The target is the putative sporulation protein YqfC, from Eubacteriales.

Target sequence: MLVFNMIRENISDNLKLPKEILLGASVLHVTGQYEIYIENYKNIIEYTDTLIKLQGKTCKMYITGKNLHIEYFNNEDMKIKGRFKNIEFV

Starting nanobody, numbered sequentially along the chain: EVQLQASGGGFVQPGGSLRLSCAASGYTGSIAVVGWFRQAPGKEREFVSAIAMRGVALTYYADSVKGRFTISRDNSKNTVYLQMNSLRAEDTATYYCAPLKRWNLRNFEPEDDYWGQGTQVTVSS

Here is the predicted structure of the unmutated complex.
């Protein structure tokens, strides 16, 4: 684990890649108040039409709003739609 | 390489119930979603139900089975289940389970040619 983290950081610096992707940080792309595209999340903790809780490597993300749903996801990314009110990093 | 094997099929009268099992062997850590599919003779394989394998067990059902079928999982046994109630003649098919590429409400697509052994379900009086 430690050696892997050291290698990932070194590669990021040498290849000029976004460090947040290589270090496991989540990336959120928000379009208006109706779409969030998320890269590099770990797990879905809770899912309702008013609250979606996600586990990232460095923090949790609590998304609140109305008519929330996850349109798609795989192990690496997801797309959430609805009417967003708040995004809280915990 | 992951192999999913479906089992639990059989003969049942209309209105009856069956529970199918989908057992995983091999490495399962990368599977995000498992889906059930079915194929009747002379018809194309169609989607039945899907379940998320990590975190909260999100579920989704084709309209033709919603309210009658229940998908579930037991991660301690690396197994997904499909409880089929109120069975009808049109549910007669070979049932398959497979890992899906992603959770996608527009299209639940199998990851590749990873079809488990099918299990025959026959509903007839």

All structures here are computed, as is every verdict on whether a mutation strengthens, weakens or preserves binding; nothing is measured.

The first mutant carries L105I, in the binder's CDR3. L105 lies against target E71, and their backbones share a hydrogen bond. With L105I introduced, the predicted affinity for the target rises sharply. I105 keeps no steady contact with the target, so its own contacts do not explain the gain. Binder R106, however, no longer sits near the like-charged target K81, and the branched isoleucine may reshape the loop in a way that eases this repulsion. The mutant becomes the parent sequence, on which further mutations are made.

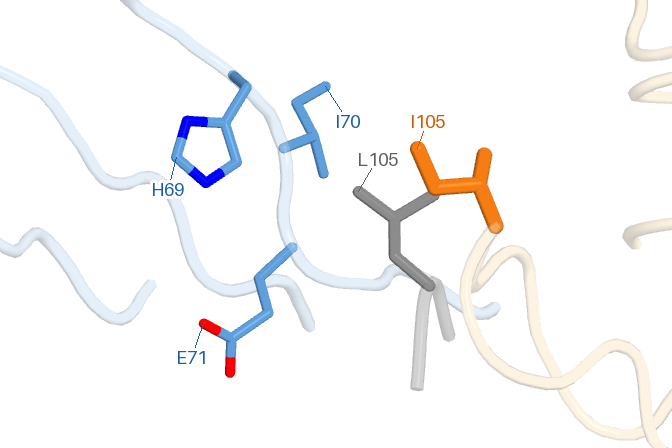
L105I beside target H69, I70 and E71, with the old side chain in gray, the new one in orange and target residues in blue. In every panel, a dashed line is a polar contact in that particular model; the text goes by what most predictions agree on, which may be fewer bonds.

Next come R54Y and G55A, in CDR2. R54 rests against target N75 and hydrogen-bonds to it, while G55 only grazes target N43 and I44. With this pair, the binder's modelled hold on the target is about the same. Y54 hydrogen-bonds to target Y41 and the backbone of N74, and lies against Y41, N43, I44 and F73. A55 makes a backbone hydrogen bond to target N43. Binder V33 gains contact with target F73, but binder V56 loses target I45. The new contacts may simply offset those given up, and the parent sequence stays.

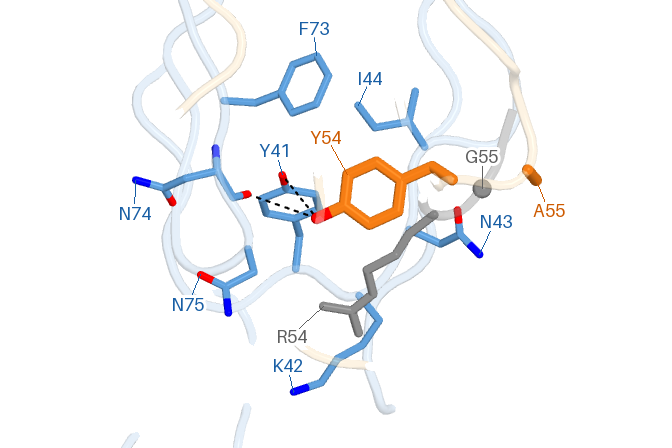
R54Y and G55A with target Y41, N43, I44, F73, N74 and N75.

A change is made to CDR3: R102E, which reverses the charge of a residue lying against target Y72. The predicted outcome for binding is a steep decline. E102 touches target N74 instead, and the contacts around it shift. Binder V33, V56 and W103 pick up target F73, E46 and Y72 respectively, while binder A32, A52 and R54 lose their packing with target N74, F73 and N75. In this background, glutamate appears to unsettle the fit of all three loops. The mutation is dropped.

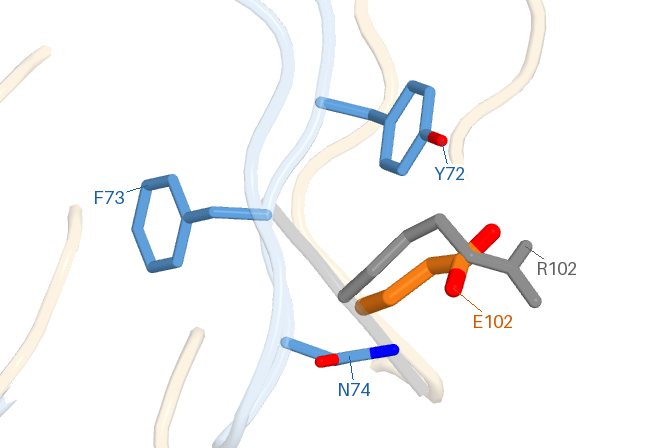
R102E near target Y72, F73 and N74.

L58I and W103F are made together. Binder L58 sits against target Y47 and F73; binder W103 also covers F73 and pairs with it backbone to backbone. Computed against the parent sequence, the outcome is strongly negative for binding. I58 keeps both aromatic neighbors and adds target I44, which binder V56 stops packing against. F103 retains the contact and hydrogen bond with F73. Binder I105 now pairs with and rests on target E71, and binder R106 is back near target K81. A smaller ring over F73 or the renewed repulsion could be responsible, but the two mutations cannot be separated. Neither is kept.

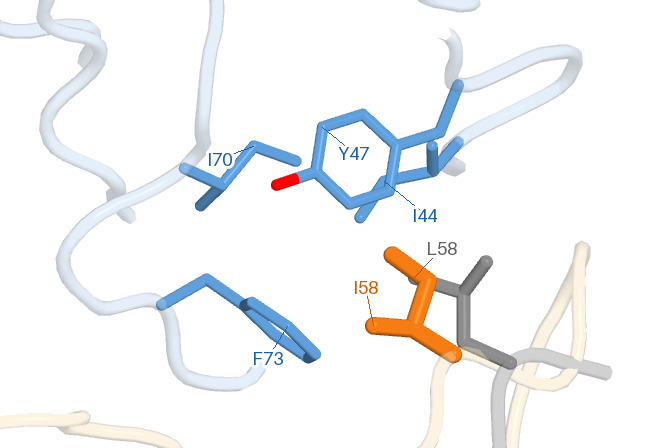
L58I among target I44, Y47, I70 and F73.

The next mutant combines S30T in CDR1 with R54K and L58F in CDR2. S30 makes a backbone hydrogen bond to target N75, R54 bonds to and leans on the same residue, and L58 meets target Y47 and F73. The resulting binder is predicted to be much looser than the parent sequence. It cannot be placed reliably on the target, so there are no new contacts to read. Phenylalanine might crowd the aromatic patch that leucine fits, though any of the three mutations could contribute. The parent sequence stands.

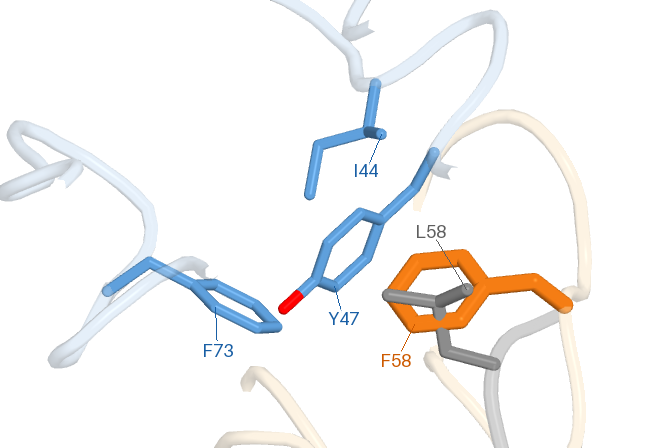
L58F beside target I44, Y47 and F73.

W103Y alters the CDR3 residue that covers target F73 and hydrogen-bonds to its backbone. With W103Y introduced, the computed affinity falls a long way. No dependable complex emerges. This mutation stands alone, so it shows that an aromatic ring is not sufficient here; the broad indole surface of tryptophan probably matters. W103 is retained.

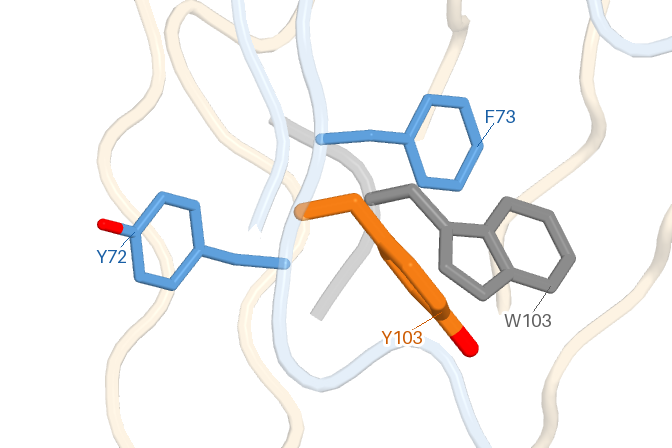
W103Y next to target Y72 and F73.

V56L, W103M and R106H follow. Binder V56 pairs with the backbone of target I44 and nestles against I44 and I45, W103 pairs with and covers target F73, and R106 only brushes target E71. With these three, the predicted hold on the target loosens greatly. Both backbone pairings survive. L56 touches target I44 and E46 but no longer I45, M103 lies on F73, and H106 meets E71, as does binder I105, which adds a backbone hydrogen bond. Losing tryptophan is a plausible cause, given the other replacements at 103, but is not isolated. All three are discarded.

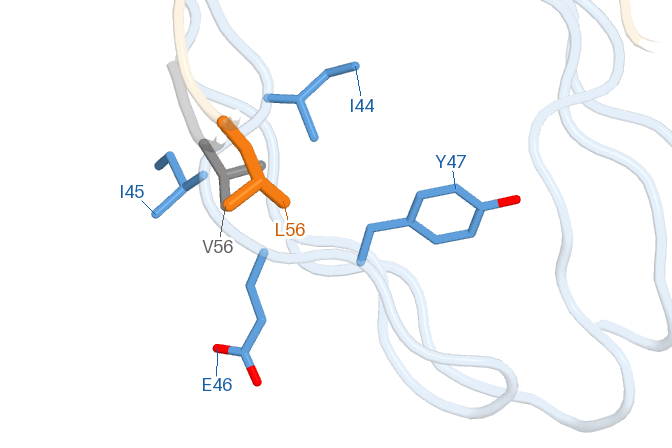
V56L along target I44, I45, E46 and Y47.

A change is made further along CDR3: R106Y, replacing an arginine in marginal contact with target E71. The modelled outcome for binding is a large decline. The mutant finds no convincing position on the target. So slight a contact does not account for this, although arginine may help shape the loop or attract the acidic E71 from a distance. The parent sequence keeps R106.

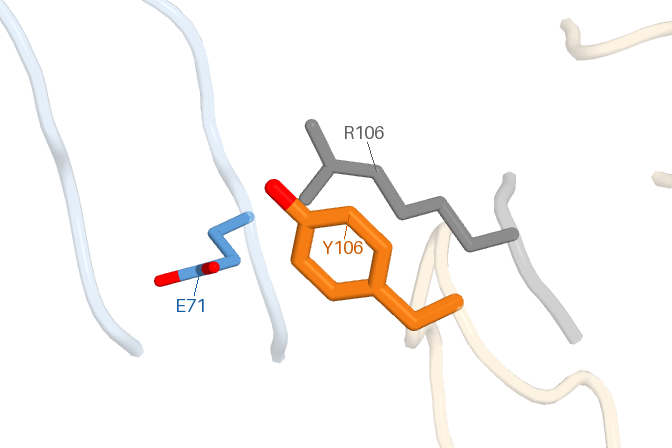
R106Y near target E71.

R102G removes the binder side chain that leans on target Y72. Computed against the parent sequence, the outcome is heavily negative for binding. The placement of the binder becomes uncertain. Glycine offers the tyrosine ring no side chain and makes the backbone more flexible, either of which could weaken CDR3 beside W103. The mutation is not carried forward.

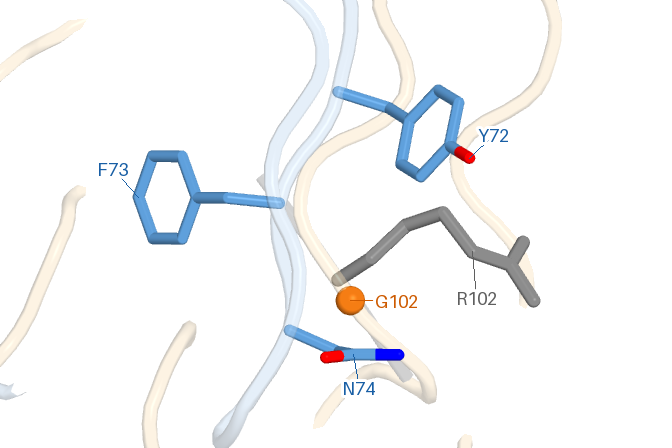
R102G with target Y72, F73 and N74.

S30T, R102F and R106G are evaluated together. S30 has its backbone hydrogen bond to target N75, R102 lies against target Y72, and R106 skims target E71. This mutant is expected to bind far more loosely than the parent sequence. Again there is no trustworthy model of the complex. It removes two arginines whose separate replacements have each been costly, so the blame cannot be assigned to one mutation. The parent sequence is unchanged.

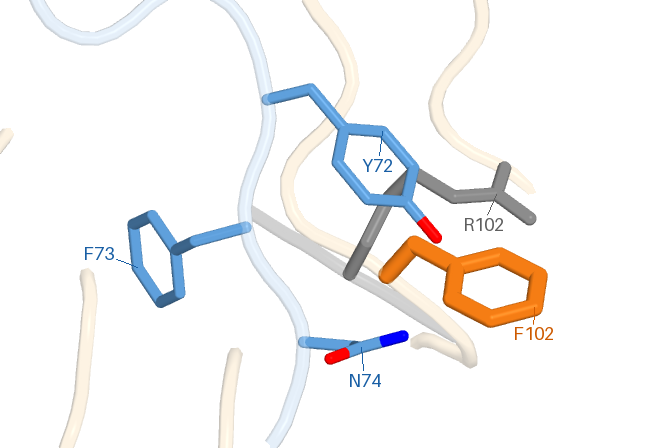
R102F beside target Y72, F73 and N74.

A32G takes away a CDR1 methyl group that touches target N74. With A32G introduced, the predicted affinity drops steeply. The binder no longer settles into a credible position. The lost contact is small, so added flexibility in CDR1 may matter as much as the missing methyl. A32 stays.

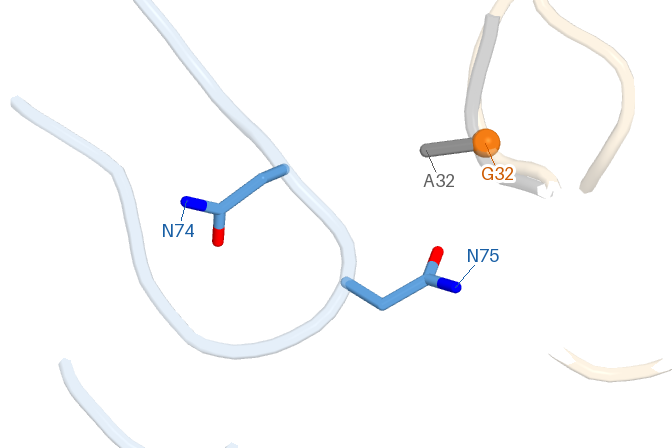
A32G near target N74 and N75, with the mutant laid onto the pose of the parent sequence.

The next mutant carries S30N, R102E and N104R. S30 makes a backbone hydrogen bond to target N75, and both R102 and N104 rest against target Y72. With these mutations, the modelled hold on the target tightens. N30 keeps the bond to N75, E102 touches both Y72 and target N74, and R104 lies along Y72 while forming a salt bridge with target E71. Binder R54 loses its packing against N75. Since R102E alone was strongly unfavorable, its companions evidently change the picture. One reading is that moving the positive charge from 102 to 104 puts it within reach of E71, though a role for S30N cannot be excluded. This mutant becomes the parent sequence.

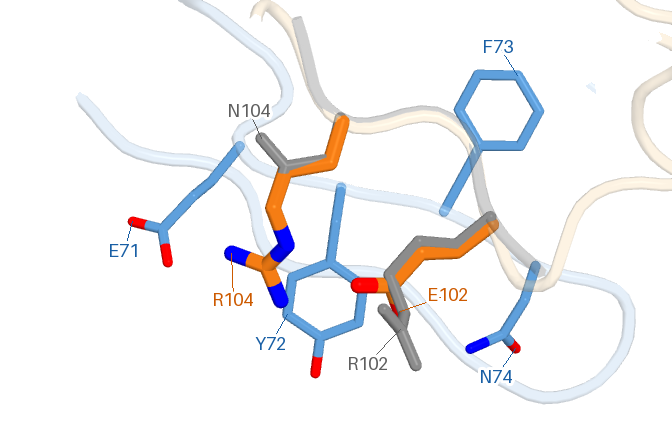
R102E and N104R against target E71, Y72, F73 and N74.

Two changes are made to the binder: R54K and I105P. R54 hydrogen-bonds to target N75, and I105 makes only glancing contact with target E71. The predicted outcome for binding is an improvement. K54 preserves the bond to N75, and P105 just brushes target I70 and E71, so the contacts say little about the gain. Proline may stiffen CDR3 in a useful shape, but its effect is not separated from that of lysine. Both mutations enter the parent sequence.

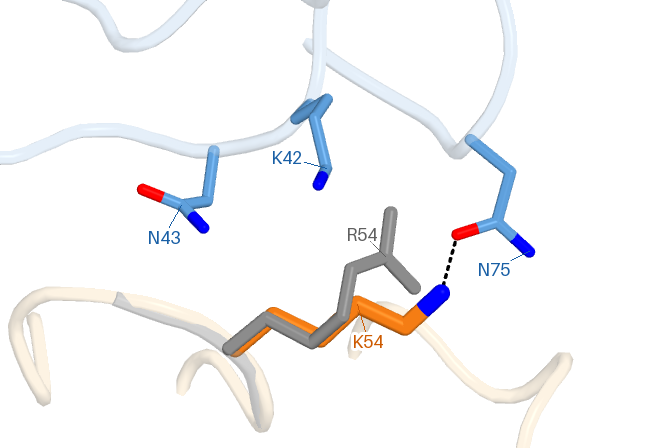
R54K near target K42, N43 and N75.

K54R, G55I and P105L are tried together. K54 bonds to target N75, G55 grazes target N43 and I44, and P105 sits lightly by target I70 and E71. Computed against the parent sequence, the outcome is sharply negative for binding. No reliable bound arrangement is found. R54 and L105 were both in the starting nanobody, which casts suspicion on G55I: a position that accepted alanine alongside R54Y may lack room for a branched side chain. The reversions could also contribute, and none of the three is kept.

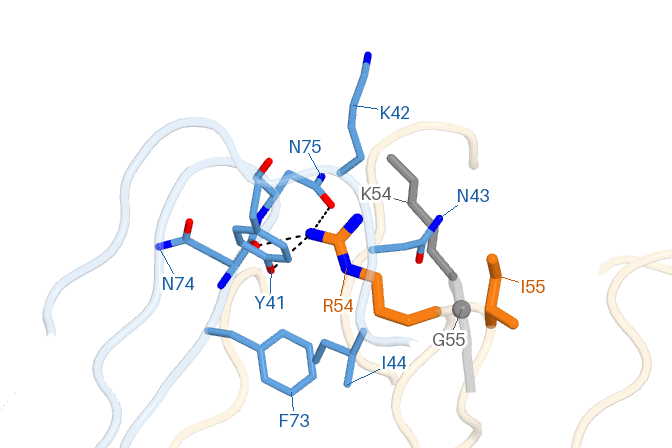
K54R and G55I with target Y41, N43, I44, F73, N74 and N75.

V33M, L58D and P105L span all three loops. V33 is at the fringe of target F73, L58 lies against target Y47 and F73, and P105 skirts target I70 and E71. The resulting binder is predicted to be much weaker than the parent sequence. Its position on the target is unresolved. Burying a charged aspartate against aromatic rings is a likely penalty, although the other mutations may share responsibility. The parent sequence stands.

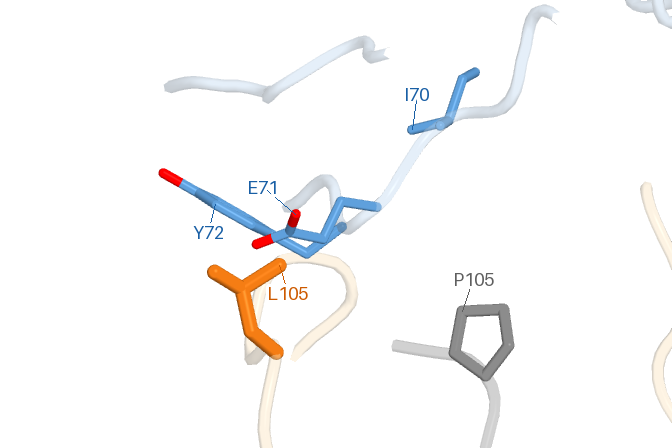
P105L beside target I70, E71 and Y72, with the mutant laid onto the pose of the parent sequence.

V56T is paired with R104K. V56 shares a backbone hydrogen bond with target I44 and sits against I44 and I45, while R104 bridges to target E71 and lies along Y72. With both introduced, the computed affinity falls. T56 keeps the backbone pairing but trades nonpolar packing for hydrogen bonds to the backbone of I44 and I45. K104 still touches Y72 but loses the salt bridge. Either loss could explain the decline, and both mutations are set aside.

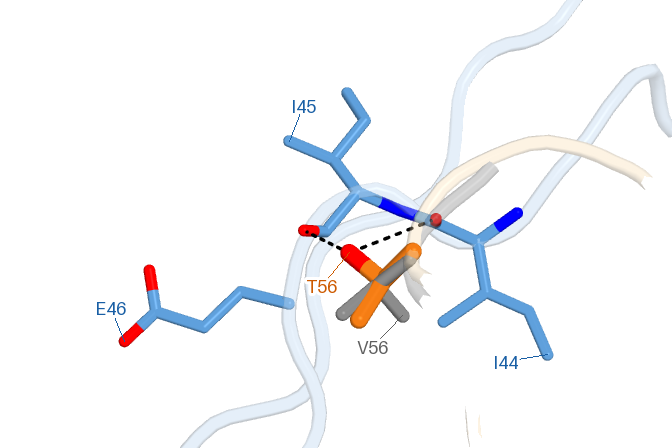
V56T along target I44, I45 and E46.

The best design is therefore the parent sequence carrying S30N, R54K, R102E, N104R and L105P. It is predicted to bind far better than the starting nanobody, with a confidently modelled interface.

Final sequence: EVQLQASGGGFVQPGGSLRLSCAASGYTGNIAVVGWFRQAPGKEREFVSAIAMKGVALTYYADSVKGRFTISRDNSKNTVYLQMNSLRAEDTATYYCAPLKEWRPRNFEPEDDYWGQGTQVTVSS

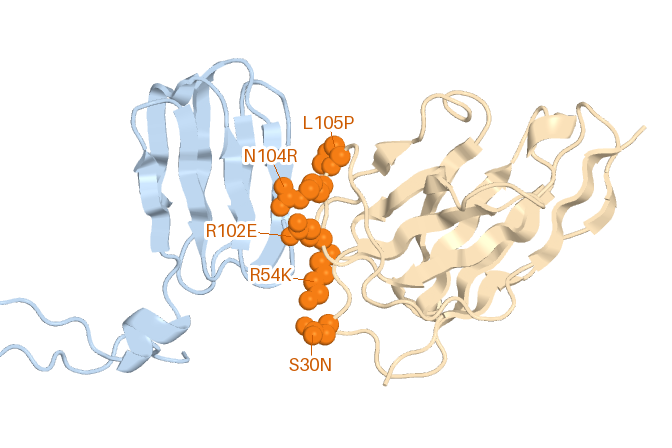
The whole final complex, with the target in pale blue, the binder in pale orange and side chains that differ from the start as orange spheres.

The predictions favor a binder that pairs backbone to backbone with two target strands, through V56 at target I44 and W103 at target F73, and covers the nearby nonpolar surface. That means tryptophan at binder 103 and a small A52 against F73, leucine at 58 against Y47 and F73, and valine at 56 against I44 and I45. Around this core, they favor arginine at 104 to reach target E71 and lie along Y72. Glutamate at 102 touches Y72 and hydrogen-bonds to target N74, but is favored only in company with R104 and N30. Target N75 takes hydrogen bonds from binder N30 and K54. Position 105 needs little direct contact, and isoleucine or proline appears preferable to leucine.

The predictions argue against replacing binder W103, putting glycine at 32 or 102, or exchanging R106 for tyrosine. Less certainly, since these changes came in combinations, they discourage a bulky branched residue at 55, polar or charged residues at 56 and 58, and lysine at 104. They also suggest keeping positive charge away from target K81, and show that extra contacts alone do not ensure tighter predicted binding.